Scientist: The surface this binder covers is a stretch of beta sheet and adjoining loops on P2 phage tail completion protein R (GpR), with valines and threonines bordered by acidic residues.

The target is: MSKLQCLTQFLKANLPERVWKTEFTSEMDEIQFIPAQKEVGLDQYQMLIQKFEAVIAWGRFPYRELDPRYIPLLINAWLAEQDNVLGESNLEQEPPSMTVDVDGETAVVVVTLSLAEPIVMKEDTLGIIPFEGKKWSIVDPQIGFAEHADIYRDVKDDN

The starting 87-residue minibinder is: GYKLFRLSEDVVLVLYSAQLPNGLRFFMRMIIESEGKLANVTTTIFDEDGNEVRRLKEVVPRPSDAGVRQLARMHVTMFRFVIKRYN

The two are predicted to dock like this:
């Protein structure tokens, strides 16, 4: 599960359900794959860092019922528990920012932030990646704060 | 995509347009005007007749080139949600 999916699940777990009954989008933009090879143990090898700009938006956020500042507070609480891949890799990052455009009883809320995560491969005789005389397959990122039925819900909630 | 024009060290213009499924077309103009450590961001949305539909003004820290692209993405996303209400 991508970091954007993990962040989205964290927000879902900590914001009222009525926030999620509105128009919602999440997108990865400006996706880059940066070479960053290193051994990471347990027959795993990091090949890349994926860096992207996350754009998360609600079309009809109920700002009269919930302060939209809870969104950046939750994002920063989540970021504080994540590995600092951007800083450790000396990659350019944009601070998280939010725009709120009120229209009557609701608002358009747009949040952006830079995210990065390593792309790791694991030695696998059935893998399709040939590297250094072995076969490898991709390792999915550890699901951080995720629901136990993730496959079922991720497909619907990511867009 | 949007079109970005750096008019000076301190002024950036971003233009974007989109058409709804019902055929209505809208235009976005974002102007970033930096002064010292701060910048004024003004985004205006027009219908196809040139009438102003919406205007958003913000004061932000003076953006880097990457920050300008971030603002453009935010305001394009905002624009898309705003115009959907005319569909």
């Amino acid at each position: 599960m991508s970091k954007l999916q993990c962040l989205t699940q964290f927000l879902k777990a900590n914001l009222p359900e009525r926030v999620w009954k509105t128009e919602f989008t999440s997108e990865m933009d400006e996706i880059q794959f940066i070479p960053a090879q290193k051994e990471v143990g347990l027959d795993q090898y990091q090949m890349l860092i994926q860096k992207f700009e996350a754009v998360i938006a609600w079309g009809r956020f109920p700002y009269r019922e919930l302060d939209p500042r809870y969104i950046p507070l939750l994002i920063n609480a989540w970021l504080a528990e994540q590995d600092n891949v951007l800083g450790e890799s000396n990659l350019e990052q944009e601070p998280p920012s939010m725009t709120v455009d009120v229209d009557g009883e609701t608002a358009v809320v747009v949040v952006t932030l830079s995210l990065a995560e390593p792309i790791v491969m694991k030695e696998d005789t059935l893998g399709i990646i040939p590297f250094e005389g072995k076969k490898w397959s991709i390792v999915d990122p550890q699901i951080g704060f995720a629901e136990h039925a993730d496959i079922y819900r991720d497909v619907k909630d990511d867009n | 995509g949007y079109k970005l024009f750096r008019l000076s060290e301190d002024v950036v213009l971003v233009l974007y347009s989109a058409q709804l499924p019902n055929g209505l077309r809208f235009f976005m103009r974002m102007i970033i005007e930096s002064e010292g450590k701060l910048a004024n961001v003004t985004t205006t949305i027009f219908d196809e007749d040139g009438n102003e539909v919406r205007r958003l003004k913000e004061v932000v820290p003076r953006p880097s080139d990457a920050g300008v692209r971030q603002l453009a993405r935010m305001h394009v996303t905002m624009f898309r949600f705003v115009i959907k209400r005319y569909n």

How do they meet?

Colleague: The binder lays its helix across the sheet, with its fifth strand alongside. Structures and outcomes here are computed rather than measured, with each mutation's effect inferred from the predicted interface.

Scientist: What happens with Ala66Asn + Phe81Asn in the binder's helix?

Colleague: Ala66 only grazes target Glu92 and Glu94, while Phe81 rests against target Glu23, Thr25, Ala57, Gly59 and Val108. The pair ranks lower, so the starting design remains the current lead. No reliable pose emerges. Losing the ring's nonpolar contact is a plausible cause, though this step doesn't separate the mutations.

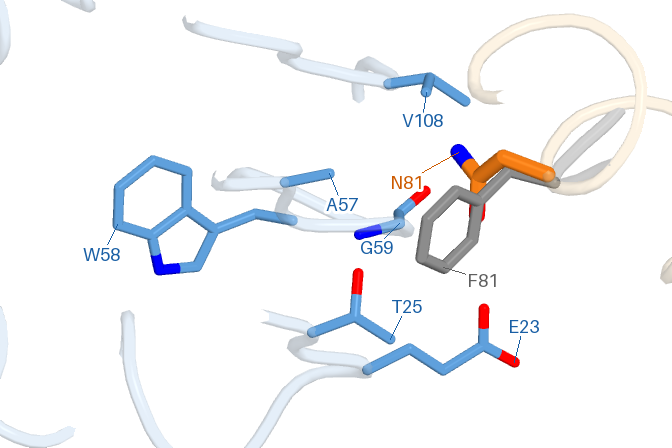
Phe81Asn overlaid on the earlier pose, with the old side chain gray, the new one orange, and target residues including Ala57, Gly59 and Val108 blue. Each close-up shows one of several predicted models, with close polar atoms joined by dashes; only those that persist from model to model count as bonds in the text.

Scientist: And Met78Trp?

Colleague: Met78, on the helix, lies against target Asp101 and Val108. Predicted binding is greatly improved, making this the current lead. Tryptophan keeps those contacts and hydrogen-bonds to Asp101, while binder Leu56 settles against target Thr99 and Asp101. A broad ring with an NH donor probably suits this boundary between nonpolar and acidic surface.

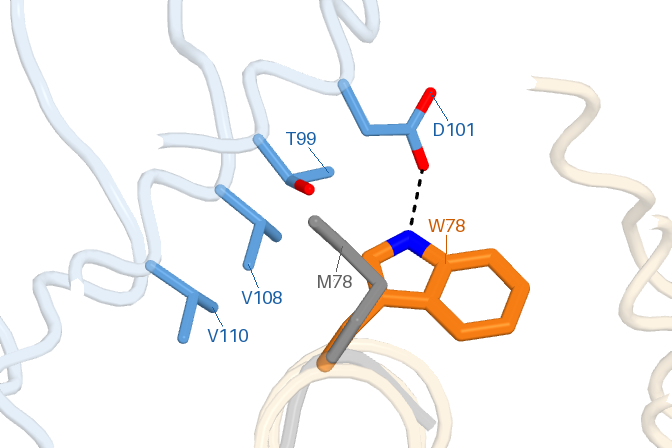
Met78Trp beside target Thr99, Asp101, Val108 and Val110.

Scientist: What about Phe5Glu + Met74Glu + Phe81Leu?

Colleague: Phe5, in the first strand, has no steady target contact. Helical Met74 covers target Ser97, Met98, Thr99, Val110 and Thr112, and Phe81 sits on the patch around target Ala57. This ranks higher, and all three carry forward. Glu74 hydrogen-bonds to Ser97, Thr99 and Thr112, whose hydroxyls plausibly suit a carboxylate. Leu81 retains target Gly59 and Val108, while binder Arg69 loses its salt bridge to target Glu30. No single mutation can be credited.

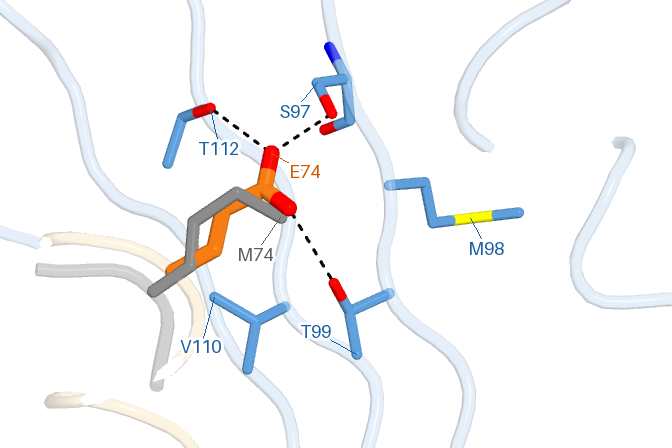
Met74Glu among target Ser97, Met98, Thr99, Val110 and Thr112.

Scientist: How does Thr77Ile fare?

Colleague: Thr77, mid-helix, touches target Val55 and Val110. Predicted binding is reduced, so threonine stays. Isoleucine meets the same valines, and binder Arg69 regains its bridge to target Glu30, so the contacts don't explain the drop.

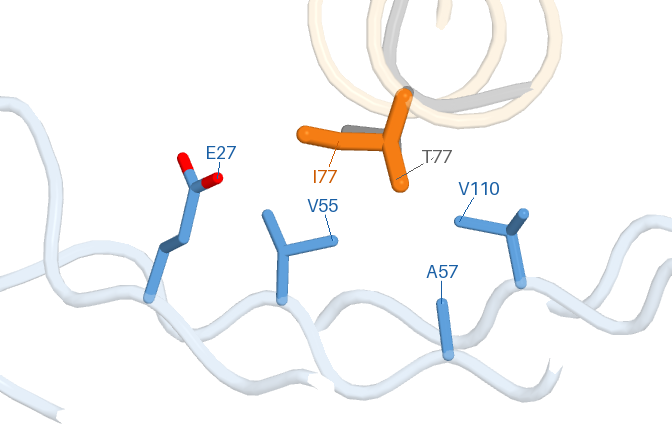
Thr77Ile near target Glu27, Val55, Ala57 and Val110.

Scientist: And Thr77Leu + Trp78Met?

Colleague: Thr77 sits on those valines, and Trp78 engages target Asp101 and Val108. The variant ranks far lower and is dropped. It has no dependable pose. Undoing the helpful tryptophan likely contributes, leaving leucine's own effect unknown.

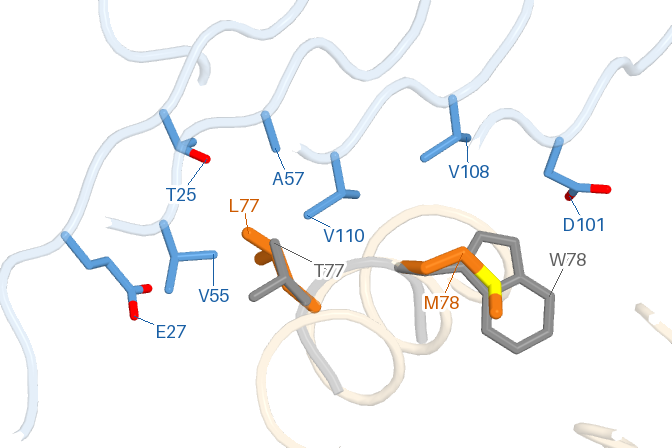
Thr77Leu + Trp78Met with target Val55, Asp101, Val108 and Val110.

Scientist: What comes of Arg73Val + Thr77Trp?

Colleague: Helical Arg73 contacts target Asp29 and Val55 and forms salt bridges with Glu30 and Glu53; Thr77 still touches the valines. Predicted binding is improved, and both join the current lead. Val73 rests on Asp29 and Glu30, while Trp77 lies over target Glu27 and Val55 and hydrogen-bonds to Asp29. Binder Tyr2 gains a hydrogen bond to target Glu30, and binder Glu74 one to the backbone of target Thr99. Perhaps the smaller valine makes room for a ring that, unlike isoleucine, can donate a hydrogen bond, but neither mutation is isolated.

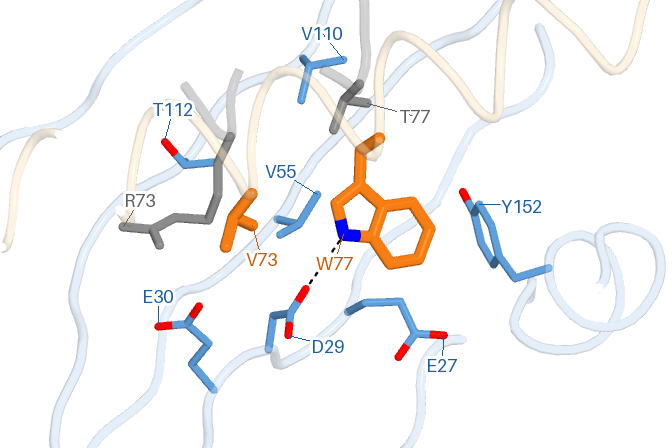
Arg73Val + Thr77Trp facing target Glu27, Asp29, Glu30 and Val55.

Scientist: What does Gly67Asn + His75Tyr do?

Colleague: These helix residues only brush the target, Gly67 at Glu94 and His75 at Thr99. The result ranks lower, so neither is kept. Asn67 hydrogen-bonds to Glu94 and Tyr75 stays marginal, but binder Leu56 and Glu58 lose their contacts with target Thr99. That loss along the strand may outweigh the new bond.

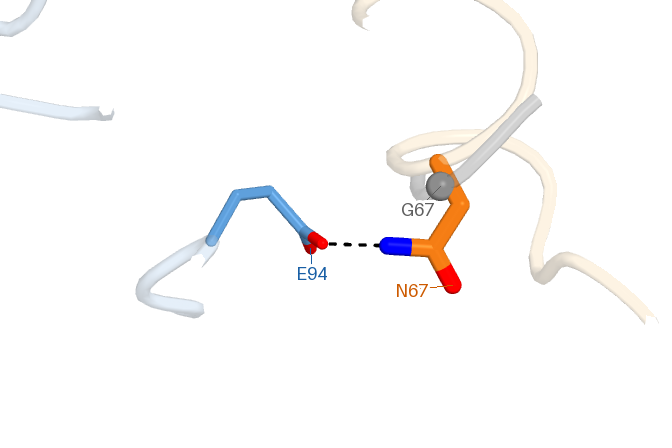
Gly67Asn next to target Glu94.

Scientist: Suppose a charge is reversed, with Glu58Lys?

Colleague: Glu58, in the fifth strand, hydrogen-bonds to target Thr99. Predicted binding is essentially unchanged, and glutamate stays. Lysine also bonds to Thr99 and reaches the backbone of target Met98, while binder Gln70 trades a hydrogen bond to target Thr112 for simple contact. Hydrogen bonding may matter more here than the sign of the charge.

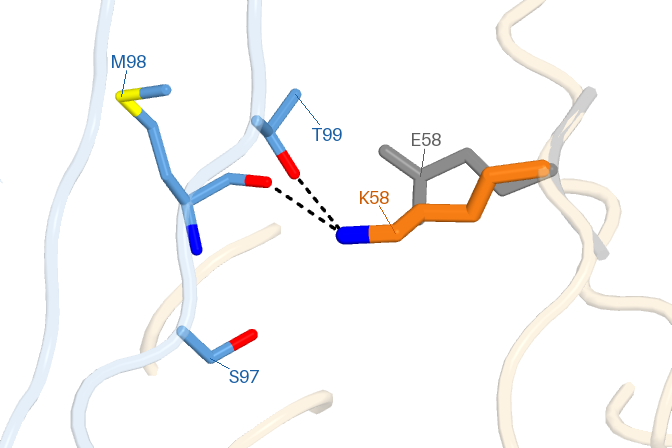
Glu58Lys alongside target Ser97, Met98 and Thr99.

Scientist: And Arg80Ile?

Colleague: Arg80 is on the helix and has no lasting contact with the target. This step ranks far lower and is set aside. The binder can't be placed with confidence, and direct contacts offer no explanation. Arginine might support the helix or provide general attraction to an acidic target.

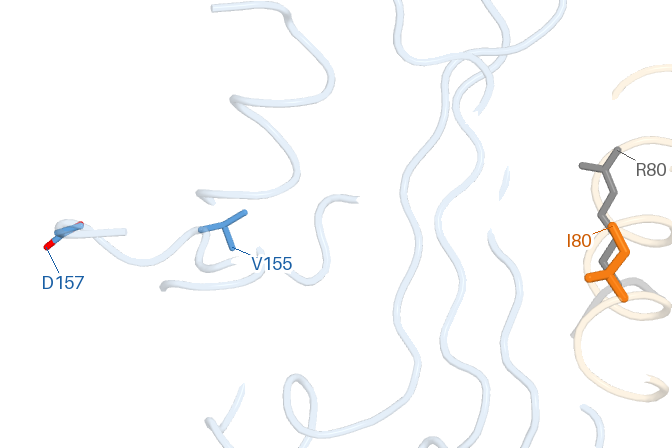
Arg80Ile with target Val155 and Asp157.

Scientist: How about Arg54Trp + Arg69Asn?

Colleague: Arg54, in the fifth strand, forms salt bridges with target Asp101 and Asp103 and bonds to the backbone of Val102. Helical Arg69 now pairs with target Glu92. Predicted binding is sharply reduced, so both arginines remain. There is no trustworthy pose to inspect, but removing charge pairs at both ends of the interface is a likely cause.

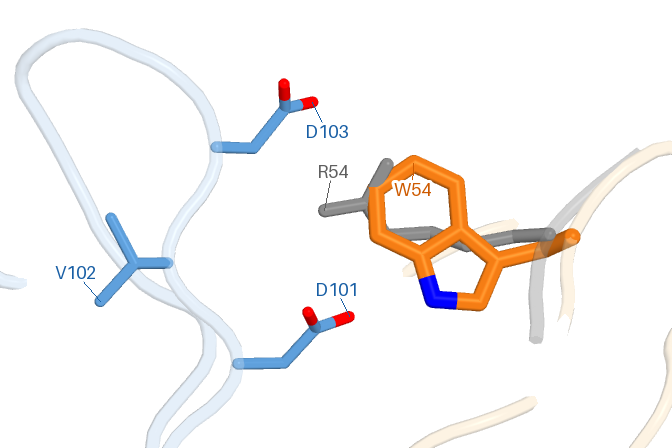
Arg54Trp overlaid on the earlier pose, by target Asp101, Val102 and Asp103.

Scientist: What follows from Leu20Phe + Leu56Asn?

Colleague: Leu20, in the second strand, lacks a steady target contact; Leu56, in the fifth, leans on target Thr99 and Asp101. The pair ranks lower, and the current lead stands. Phe20 also finds no partner, Asn56 only skims those residues, and binder Gln70 loses a hydrogen bond to target Thr112. Leucine's packing is probably missed, though Phe20 could affect the fold.

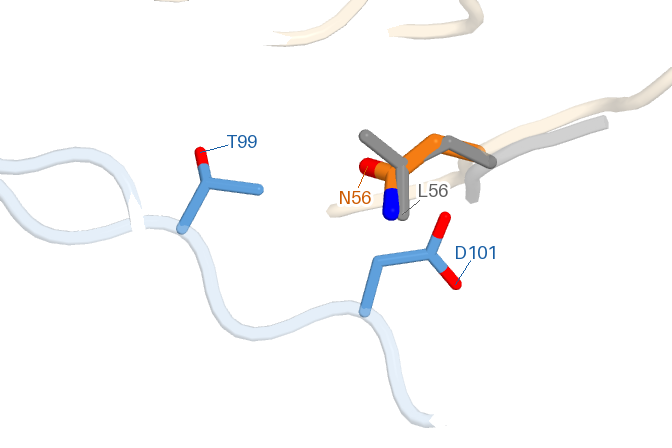
Leu56Asn opposite target Thr99 and Asp101.

Scientist: And Tyr2Asn + Arg54Tyr?

Colleague: Tyr2, in a loop, hydrogen-bonds to target Glu30, and Arg54 bridges target Asp101 and Asp103. This ranks far lower and isn't kept. Asn2 loses steady contact, and Tyr54 hydrogen-bonds to Asp101 but cannot form salt bridges. Binder Leu56 and Gln70 also lose some packing. Both steps replacing Arg54 suggest that its charge matters, although each includes another mutation.

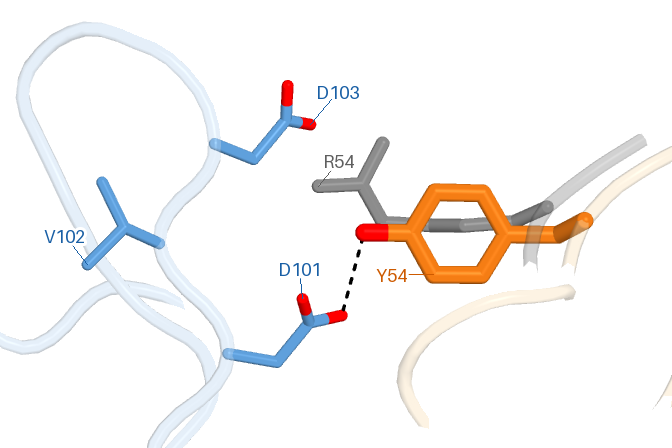
Arg54Tyr near target Asp101, Val102 and Asp103.

Scientist: Where does Val73Tyr + Lys84Tyr land?

Colleague: Val73 touches target Asp29 and Glu30, while Lys84, late in the helix, has no steady partner. Predicted binding is greatly reduced, so both mutations are discarded. Tyr73 keeps Asp29 and extends to target Val55 and Thr112; Tyr84 grazes target Glu23. Binder Tyr2, Arg69 and Trp77 lose their polar links to target Glu30, Glu92 and Asp29, respectively. A rigid ring at 73 may crowd its neighbors, and losing lysine's charge could also count.

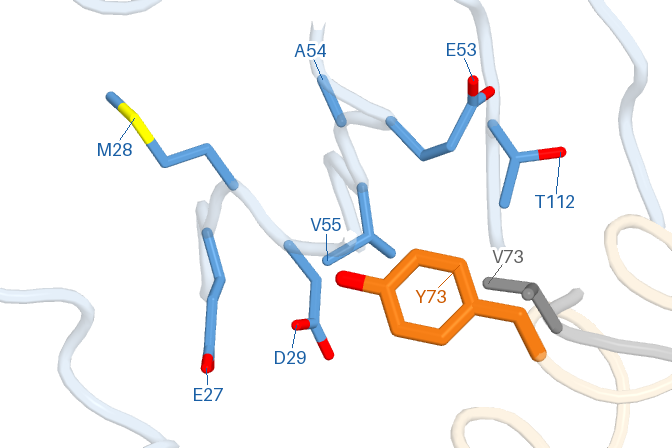
Val73Tyr amid target Asp29, Glu53, Val55 and Thr112.

Scientist: What about Arg80Tyr + Arg85His?

Colleague: Arg80 has no steady contact, while Arg85, at the helix's end, pairs with target Asp103. The variant ranks far below the current lead, which stays. Its placement is uncertain. Histidine is shorter and mostly neutral, so it probably can't sustain that salt bridge, but the earlier Arg80Ile result suggests that losing Arg80 could suffice.

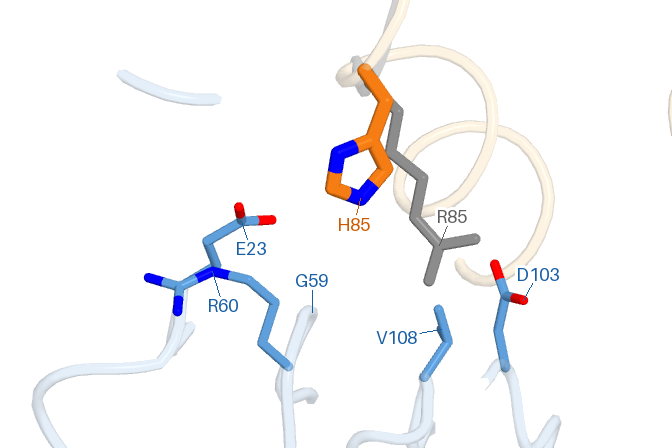
Arg85His overlaid on the earlier pose, near target Gly59, Arg60 and Asp103.

Scientist: And Ser17Glu?

Colleague: Ser17, in the second strand, makes no consistent target contact. The ranking is about the same, and serine is retained. Glutamate makes none either, which probably explains the tolerance.

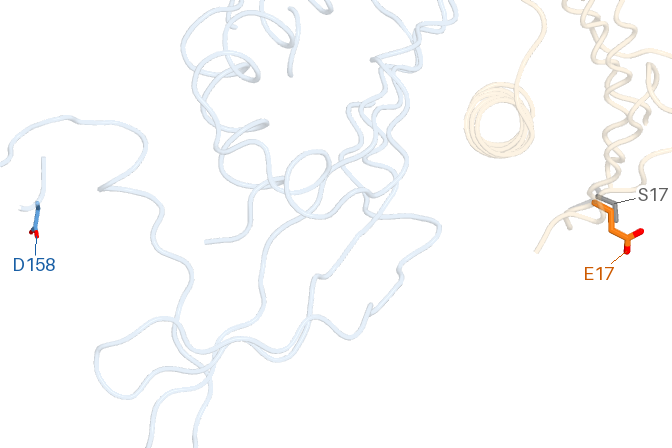
Ser17Glu with target Asp158.

Scientist: How does Leu56Arg + Trp78Tyr compare?

Colleague: Leu56 lies on target Thr99 and Asp101; Trp78 bonds to Asp101 and covers target Val108. Predicted binding is much reduced, and neither is adopted. Tyr78 keeps similar contacts and adds Thr99, but Arg56 touches only Thr99, forming no salt bridge. Binder Glu58 and Gln70 lose hydrogen bonds to target Thr99 and Thr112, although binder Arg85 gains one to target Thr106. The pair may shift how the binder sits, with neither mutation singled out.

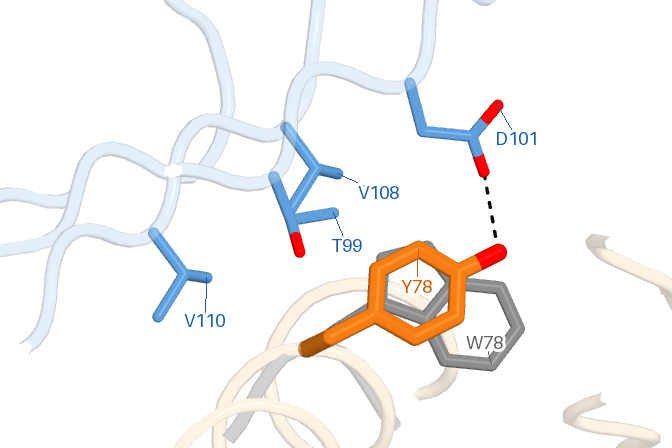
Trp78Tyr against target Thr99, Asp101, Val108 and Val110.

Scientist: Which design is best overall?

Colleague: The one carrying Phe5Glu + Arg73Val + Met74Glu + Thr77Trp + Met78Trp + Phe81Leu. It ranks far higher than the start, with a confidently predicted interface.

Its sequence is: GYKLERLSEDVVLVLYSAQLPNGLRFFMRMIIESEGKLANVTTTIFDEDGNEVRRLKEVVPRPSDAGVRQLAVEHVWWFRLVIKRYN

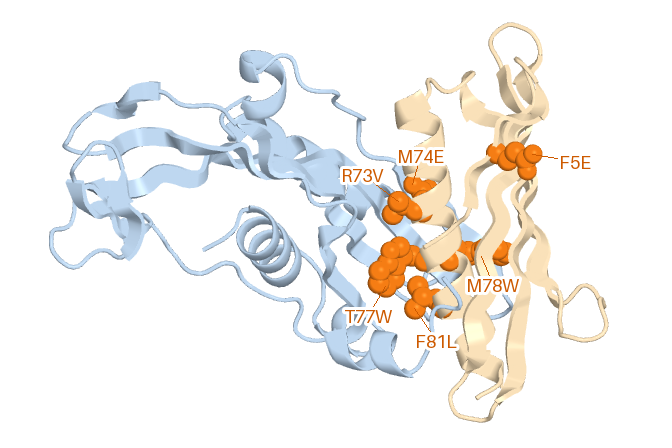
The whole final complex, with the target pale blue, the binder pale orange, and side chains that differ from the start as orange spheres.

Scientist: So what does this target want from a binder?

Colleague: The predictions favor a helix that covers the sheet's valines while hydrogen-bonding to their polar neighbors. Binder Trp78, spanning target Val108 and Asp101, has the clearest support. Trp77 beside a small Val73, Glu74 among the target's hydroxyls, and nonpolar Leu81 are favored within combinations. Binder Gln70 and Tyr2 add hydrogen bonds, while the fifth strand supplies packing at Leu56 and a hydrogen-bonding side chain of either charge at 58. Around the rim, binder Arg54, Arg69 and Arg85 meet target acids.

The predictions disfavor isoleucine at 77 and at 80, even though Arg80 has no steady contact. They also disfavor combinations that remove the rim arginines, replace Trp78, put tyrosine at 73, or swap nonpolar packing at 56 or 81 for asparagine.